Side-chain changes in a minibinder against the HscB homolog of Conchiformibius steedae

Target, the co-chaperone protein HscB homolog: MPCPFTLFSLPEQFPLDETALDTRYRELAAQFHPDRAAAASAFEQKQAVMMSAAVNEAYRVLRHPLERAAYLLQKHNIDADAPEHTHFAPEFLMQQMTWREQLAEADDSAAIQALQAEIAAAYHELLAQLHSAFEAEQYEAAAQLLRQGRFLDKMLKEIKNKLS

Starting binder, 67 residues: SYFGEGGMFEYMIEEGGLDLKELEELHEDHIAYLERKIKEHPERAEEIKAEIEKTKKEYEIAKKKLQ

This is the structural model for those sequences.
């Protein structure tokens, strides 16, 4: 896969213009749609198939802040899943345990929605901290924030499933 | 360009697994297509001729990777 930032003509950085990403994605998806290549050369048909797959994969990497962060850290030779990044600060562990207990005991939709709002606020604050870490070139700190973010994202998905 | 110096042809080798014969066939097909586009759209001739030259250059770079 080509570099996702190059493919979408975006700066290689954590802050992303989501409107520009979505606009560029629609342009590339239309340009390389197999239906447009049906009457074209064999070269253009093969290009359309391969480029469509590359565009979709690159879009998945960039649209999700945590996947984008993981890509950028890898470019700086930081594997966020490496053993030195596996433990959490005690205060984060305590907050996790509190949230899991609250979710397990929540019996109505209002209680679940209140918990969702609290965890979503923590997630957005973490994304702001992740942004600050990249701005300060603190890639080891960014790796730990990314791992915490993955936990919060997972909890938000679990809550979304409970509310549907 | 989204790719290295061999452009789309290089990407087709690396990700698509093309051999030399397949690469040559796609190159010839693309050049023939672009030459037809010049006849159909003479007002775009300079643009399309530039694309032909770029295609030939990228093809030669990509071909060297298979040899």
């Amino acid at each position: 896969m080509p570099c996702p930032f190059t493919l979408f003509s975006l700066p290689e950085q954590f802050p992303l213009d989501e409107t520009a990403l979505d606009t560029r994605y629609r342009e590339l998806a239309a340009q390389f749609h197999p239906d447009r290549a049906a009457a074209a050369s064999a070269f253009e048909q093969k290009q359309a198939v391969m480029m469509s797959a590359a565009v979709n994969e690159a879009y998945r990497v960039l649209r999700h802040p945590l996947e984008r962060a993981a890509y950028l850290l890898q470019k700086h030779n930081i594997d966020a899943d490496a053993p030195e990044h596996t433990h959490f600060a005690p205060e984060f562990l305590m907050q996790q345990m509190t949230w899991r207990e609250q979710l397990a005991e929540a019996d109505d939709s209002a209680a679940i929605q209140a918990l969702q709002a609290e965890i979503a606020a923590a997630y957005h604050e973490l994304l702001a901290q992740l942004h600050s870490a990249f701005e300060a070139e603190q890639y080891e700190a960014a790796a730990q924030l990314l791992r915490q973010g993955r936990f919060l994202d997972k909890m938000l998905k679990e809550i979304k499933n409970k509310l549907s | 360009s989204y790719f290295g110096e061999g452009g789309m042809f290089e990407y087709m080798i690396e990700e698509g697994g093309l051999d030399l014969k397949e690469l040559e066939e796609l190159h010839e097909d693309h050049i023939a297509y672009l030459e037809r586009k010049i006849k159909e759209h003479p007002e775009r001739a300079e643009e399309i001729k530039a694309e032909i030259e770029k295609t030939k250059k990228e093809y030669e770079i990509a071909k060297k990777k298979l040899q």

The site combines the target's N-terminal residues M1, P2, T6 and L7 with a loop around S41 and the helix carrying A42, F43, E44, K46, Q47, M50 and M51. The binder's opening loop and first helix cover the largely nonpolar surface formed by P2, F43, M50 and M51, while its second helix lies against S41 to E44. Every structure and binding effect described here is computed, and none is measured. Each candidate is made from, and compared with, the working design, the most favorable sequence up to that point.

1. Adding F3L+L18E to the binder should make binding much tighter. Binder L3 only grazes target P2, where phenylalanine lay against both P2 and M51. Binder Y11 now reaches M51, while M12 loses target Q47. Binder E18 keeps the leucine's contact with target K46 and adds a salt bridge. That charge pairing plausibly helps, though the changes are not tested separately. Both enter the working design.

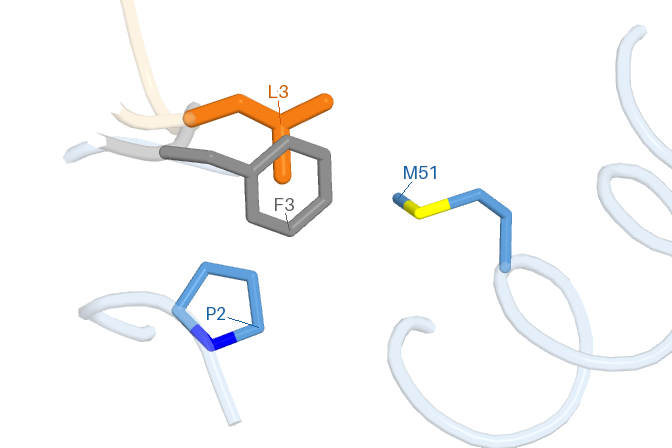
F3L near target P2 and M51, with the old side chain in gray, the new one in orange and target residues in blue. In every panel, a dashed line is a polar contact in that particular model; the text follows the consensus of the predictions, so the two can differ.

2. F9L+Y11F is predicted to weaken binding to the target. Binder L9 still meets target F43, but F11, lacking the hydroxyl, no longer reaches M1. Binder H30 also loses its contact with target E44 and the hydrogen bond it makes to S41 in the working design. Added contacts from binder M12 and L26 apparently do not compensate, and the pair is dropped.

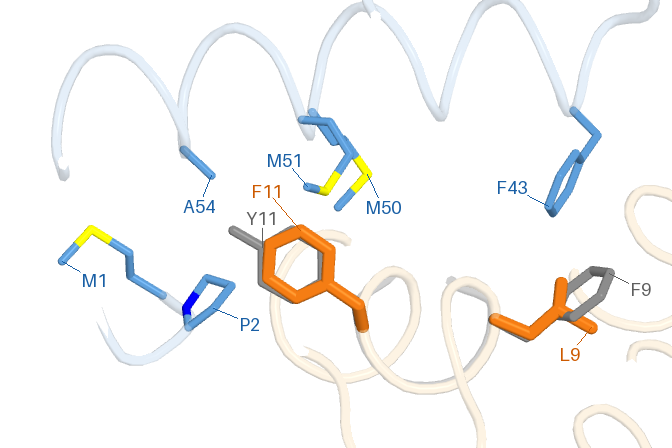
Y11F and F9L with target M1, P2, F43, M50, M51 and A54.

3. Judged against the working design, the Y2F+F9N+D29S+H30A variant's predicted hold is far looser. No reliable complex emerges, so only the former contacts can be read. Binder Y2 lay against target T6, L7 and M51, F9 and H30 flanked F43, and D29 hydrogen-bonded to the A42 backbone. Shortening three of these side chains may remove too much support.

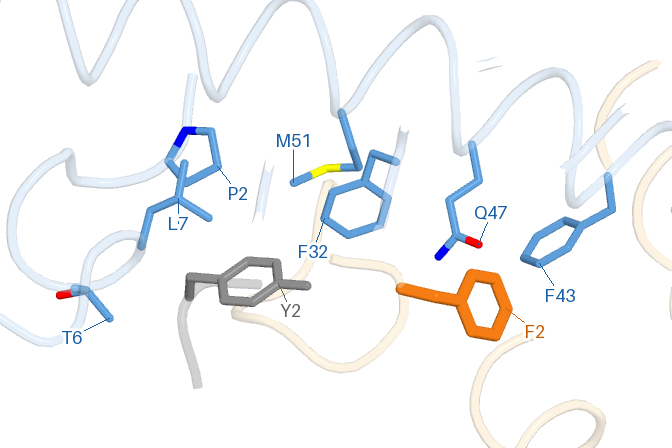
Y2F overlaid on the earlier pose, near target P2, T6, L7 and M51.

4. Adding E15I+D29F should make binding much weaker, and the binder's placement becomes uncertain. Binder E15 rested against target M50. A phenylalanine side chain at binder position 29 cannot reproduce the aspartate's hydrogen bond to the A42 backbone, and β-branched isoleucine may suit the first helix poorly. Neither is kept.

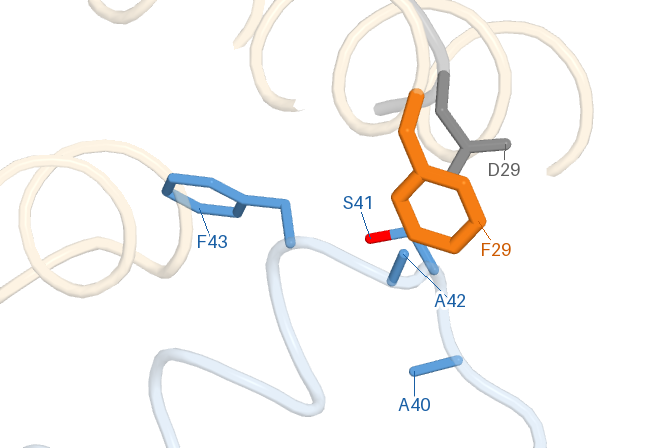
D29F overlaid on the earlier pose, beside target A40 to F43.

5. Y11W+E15Q weakens the computed binding. The larger indole of binder W11 retains target P2, M50 and M51 and extends to A54, but gives up M1. Binder Q15 only brushes M1 and M50, where glutamate sat against M50. As in candidate 2, replacing Y11 forfeits M1, which suggests that tyrosine fits this corner particularly well. The working design stands.

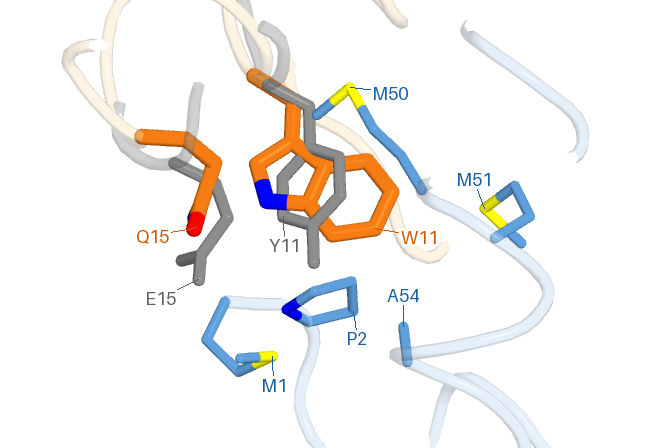
Y11W and E15Q with target M1, P2, M50, M51 and A54.

6. Relative to the working design, the F9Y+M12R variant's modelled hold is far looser, with no dependable binding geometry. Binder M12 lay among target F43, K46 and M50, so arginine would bring a positive charge onto a nonpolar patch and next to a lysine. This seems a likelier cause than the hydroxyl added to binder F9, beside target F43.

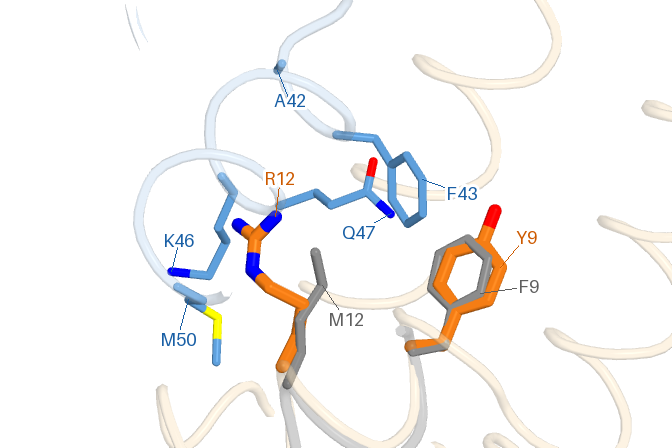
M12R and F9Y overlaid on the earlier pose, near target F43, K46 and M50.

7. Adding E15D+E18N+L26I+Y33F should make binding essentially no different. The shorter binder D15 scarcely reaches target M50, N18 replaces the salt bridge to K46 with a hydrogen bond, and I26 contacts F43 instead of A42. Binder F33 lies against target A40 and S41 as tyrosine did, so the hydroxyl appears dispensable. With no gain, the set is not adopted.

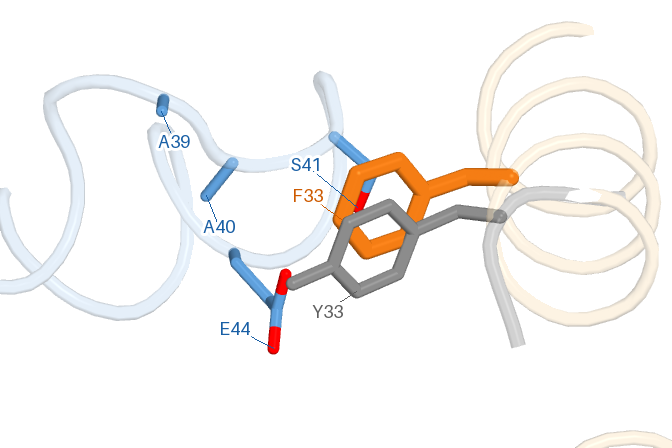
Y33F beside target A39, A40, S41 and E44.

8. M8N+Y11L+E18F+Y33G is expected to weaken binding sharply, and no trustworthy pose is found. Binder M8 occupied the middle of the site, among target F43, Q47, M50 and M51, an unpromising place for a short polar asparagine. The other changes remove two aromatic rings and the charge paired with target K46, so the cause cannot be singled out.

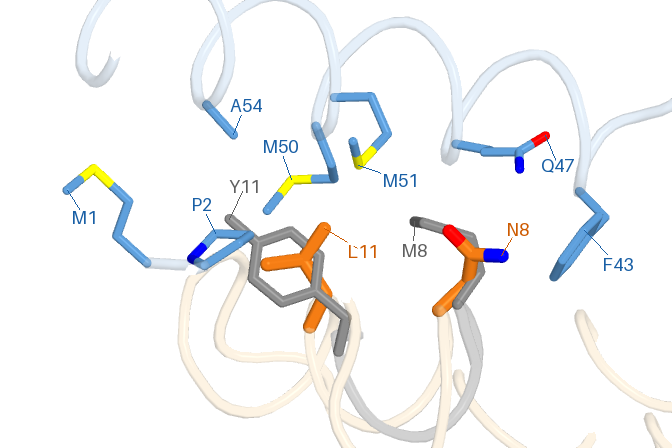
Y11L and M8N with target residues including P2, F43, Q47, M50 and M51.

9. Set against the working design, the M8I+H30M variant's predicted hold is far looser, and its position on the target is unresolved. Isoleucine keeps binder position 8 nonpolar but is branched and has less reach than methionine. Binder H30 hydrogen-bonded to target S41 while touching F43 and E44, a dual role that methionine is poorly equipped to fill.

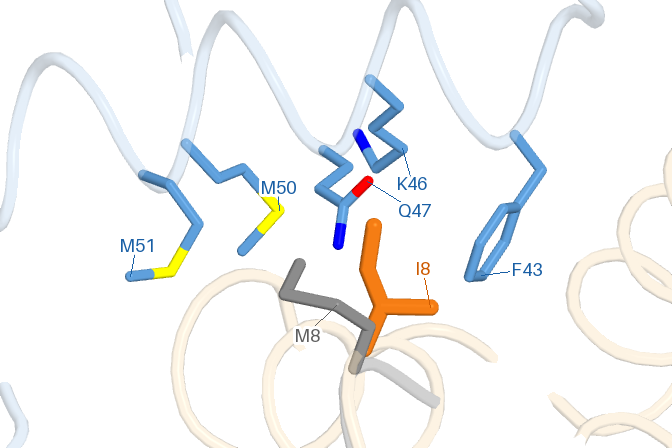
M8I overlaid on the earlier pose, among target F43, K46, Q47, M50 and M51.

10. Adding Y2M+Y11L+E15I+Y33L should make binding much weaker. The complex is too uncertain to yield contacts. The binder loses the tyrosine rings that covered target L7, P2 and the A40–S41 loop, along with the glutamate beside M50. Hydrophobic character alone evidently does not replace these side chains, perhaps because their shapes matter.

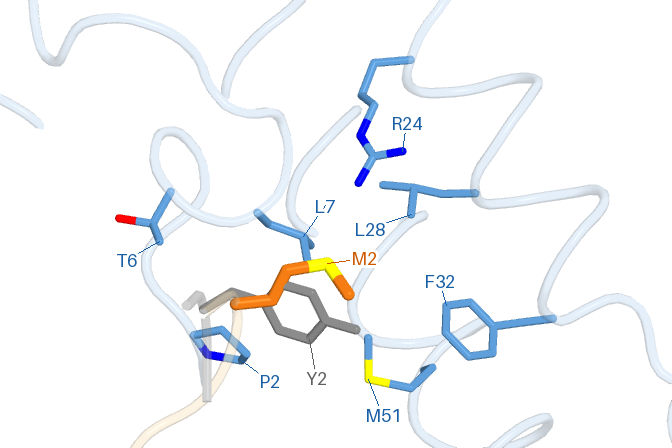
Y2M with target residues including P2, T6, L7 and M51.

11. S1V+F9R+E15I+D29E greatly weakens the predicted binding and leaves no credible arrangement of the two chains. Binder S1 hardly met target T6, and glutamate preserves the charge of binder D29. Suspicion falls more on arginine replacing the ring against target F43, or on E15I, which also appears in candidates 4 and 10.

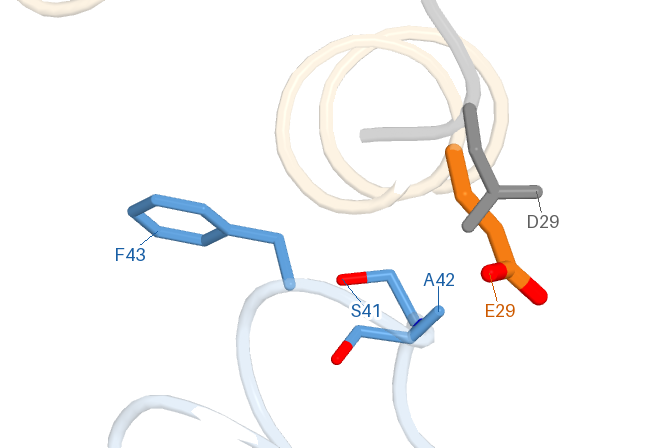
D29E overlaid on the earlier pose, beside target S41, A42 and F43.

12. Judged against the working design, the F9W+L26F+D29E+Y33F variant's computed hold is neither firmer nor looser. Binder W9 stays on target F43, F26 touches F43 as well as A42, and F33 remains against A40 and S41. Binder E29 keeps the hydrogen bond to the A42 backbone and also contacts S41, while E18 loses its close fit against K46. The bulkier side chains are accommodated but not carried forward.

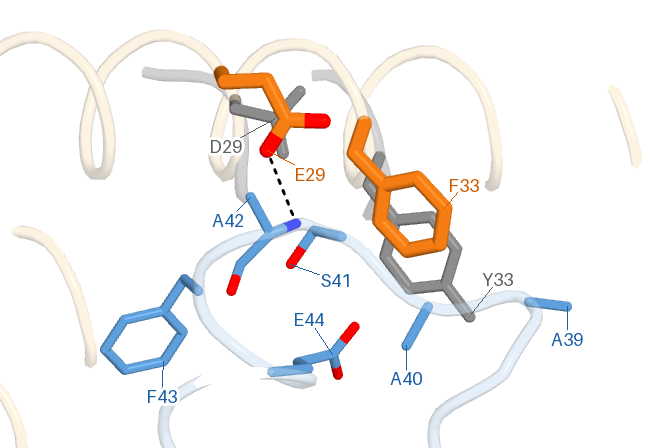
Y33F and D29E beside target A39 to E44.

13. Adding L3F+F9E+E15R+D29E should make binding much weaker, and the binder finds no well-defined position. Glutamate at binder position 9 would set a charge against the ring of target F43, and arginine reverses the charge of binder E15, beside M50. Either could be costly, as could restoring F3, whereas D29E is tolerated in candidate 12.

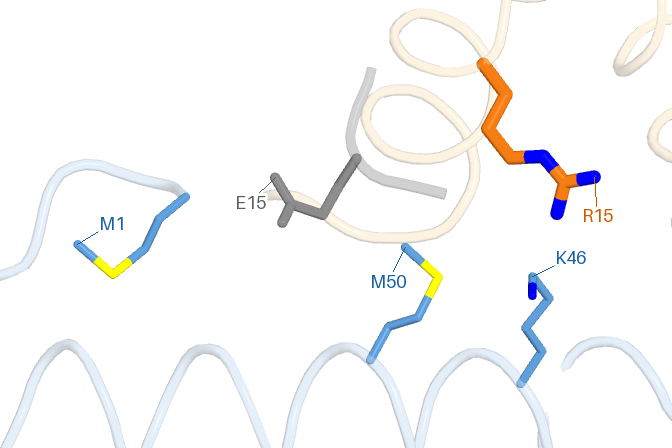
E15R overlaid on the earlier pose, near target M1, K46 and M50.

14. Y2V+M8F is predicted to weaken binding. Binder V2 keeps target T6 and L7 but exchanges M51 for P2. Binder F8 retains all the methionine's partners and adds K46, while Y11 loses M1. A rigid ring in the center may displace its neighbors, although the contacts do not settle this. The pair is set aside.

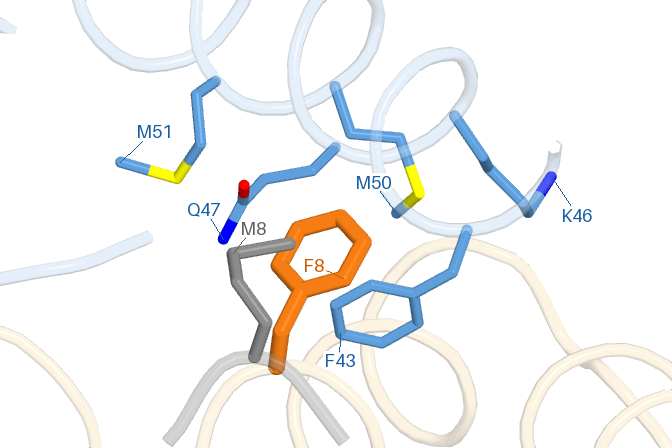
M8F among target F43, K46, Q47, M50 and M51.

15. Compared with the working design, the L3I+Y11F+D29E+Y33R variant's expected hold is far looser, and its docking is unreliable. Binder L3 made only slight contact with target P2. More suggestive are the loss of the binder's Y11 hydroxyl, as in candidate 2, and the flexible, charged arginine replacing the ring against target A40 and S41.

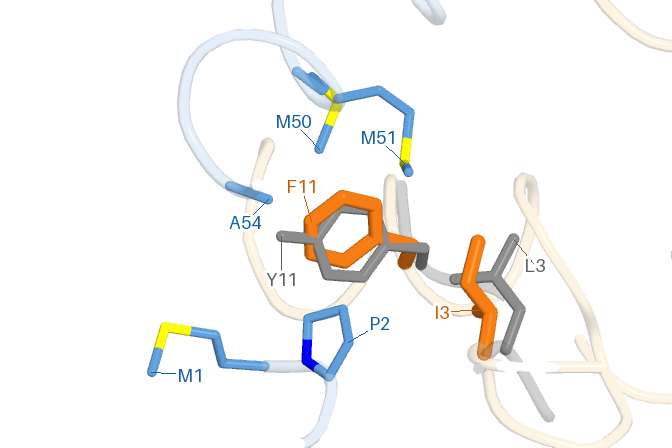
Y11F and L3I with target M1, P2, M50, M51 and A54.

16. Adding L3V+M12L+E15Q+D29E should make binding much weaker, with no convincing complex to inspect. Leucine is nonpolar, but may lack the reach that lets binder M12 span target F43, K46 and M50. E15Q, also present in the weaker candidate 5, may contribute. The working design is unchanged.

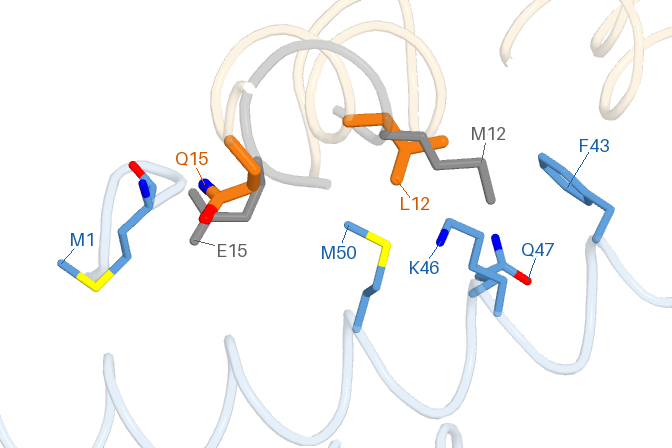
M12L and E15Q with target M1, F43, K46, Q47 and M50.

17. S1G+F9Y+E18A+D29E strengthens the predicted binding. Binder G1 skims target T6 as serine did, Y9 stays against F43, and E29 adds contact with S41 to the A42 backbone hydrogen bond. Binder A18 makes no lasting contact, but E22 takes over the salt bridge to target K46. No single change can be credited, though the tolerance of F9Y here points to M12R as the problem in candidate 6. All four enter the working design.

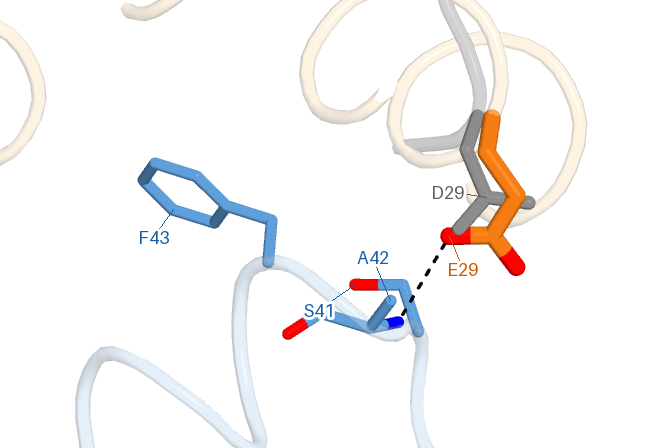
D29E beside target S41, A42 and F43.

18. Judged against the new working design, the L3F+E22R variant's modelled hold is far looser. Binder F3 regains target P2 and M51, but Y11 loses M51 and Y2 loses T6, so F3 and Y11 may compete for the same surface. Binder R22 has no stable target contact, and the salt bridge gives way to a like charge near K46. Neither change is retained.

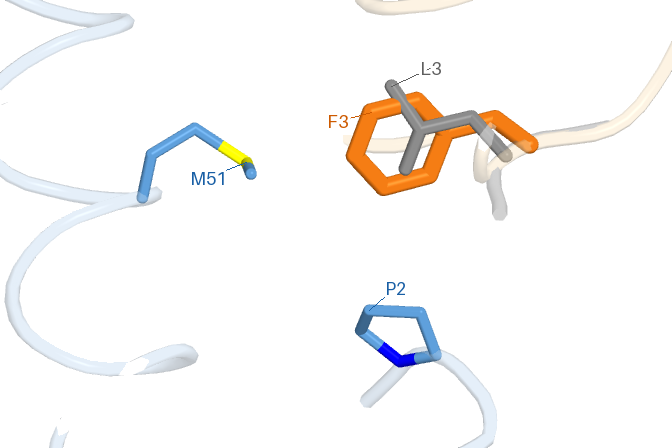
L3F near target P2 and M51.

19. Adding M8L+E22D+L26F+Y33M should make binding much weaker, and the pose cannot be trusted. Leucine may fill the central position less well than binder M8, aspartate may be too short to reach target K46, and methionine removes the ring beside A40 and S41. L26F, tolerated in candidate 12, is a less likely cause.

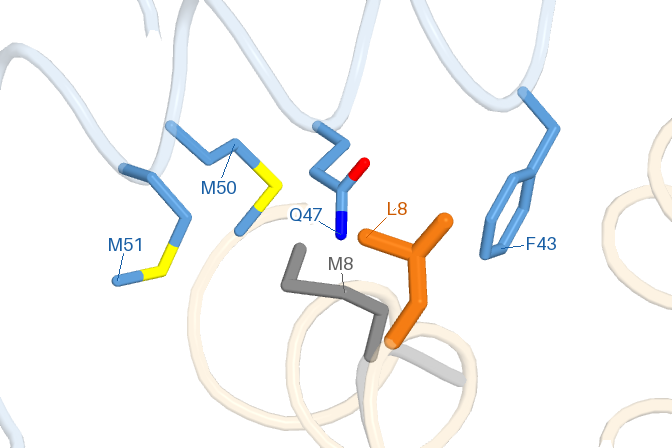
M8L overlaid on the earlier pose, among target F43, Q47, M50 and M51.

Candidate 17 is the best design overall, with a confidently modelled interface and predicted binding far stronger than at the start. It carries S1G+F3L+F9Y+L18A+D29E.

Final binder: GYLGEGGMYEYMIEEGGADLKELEELHEEHIAYLERKIKEHPERAEEIKAEIEKTKKEYEIAKKKLQ

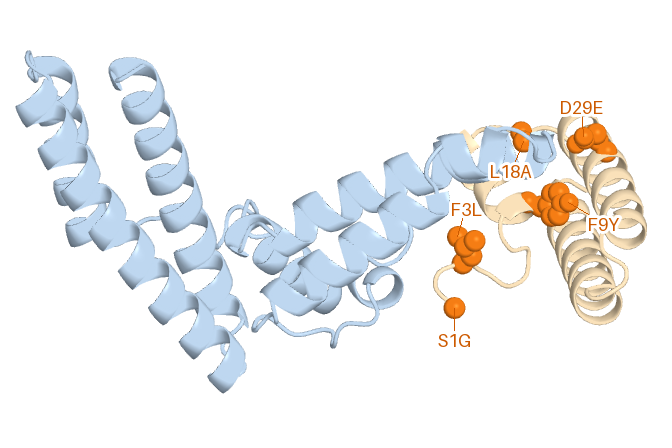
The whole final complex, with the target in pale blue, the binder in pale orange and the side chains that differ from the start as orange spheres.

Because every candidate combines changes, the preferences at single positions are inferences. The predictions favor flexible, unbranched methionines at binder positions 8 and 12, covering target F43 and M50. They favor tyrosine at position 2, against target T6, L7 and M51, and at position 11, against M1, P2, M50 and M51. Every candidate replacing one of these four fares worse. Binder position 9 suits an aromatic ring against target F43, position 33 a ring against A40 and S41, and position 26 a nonpolar side chain of varying size.

Around this core, the predictions favor polar partners: an acid at binder position 29 for the target A42 backbone, histidine at 30 for S41, and a glutamate within reach of K46, supplied from 18 or, in the final design, 22. Binder E15, which ends up hydrogen-bonded to the target M1 backbone, is also worth keeping. They disfavor charge against target F43, positive charge near K46, branched replacements for the methionines, and a bulky ring at binder position 3 that may crowd Y11.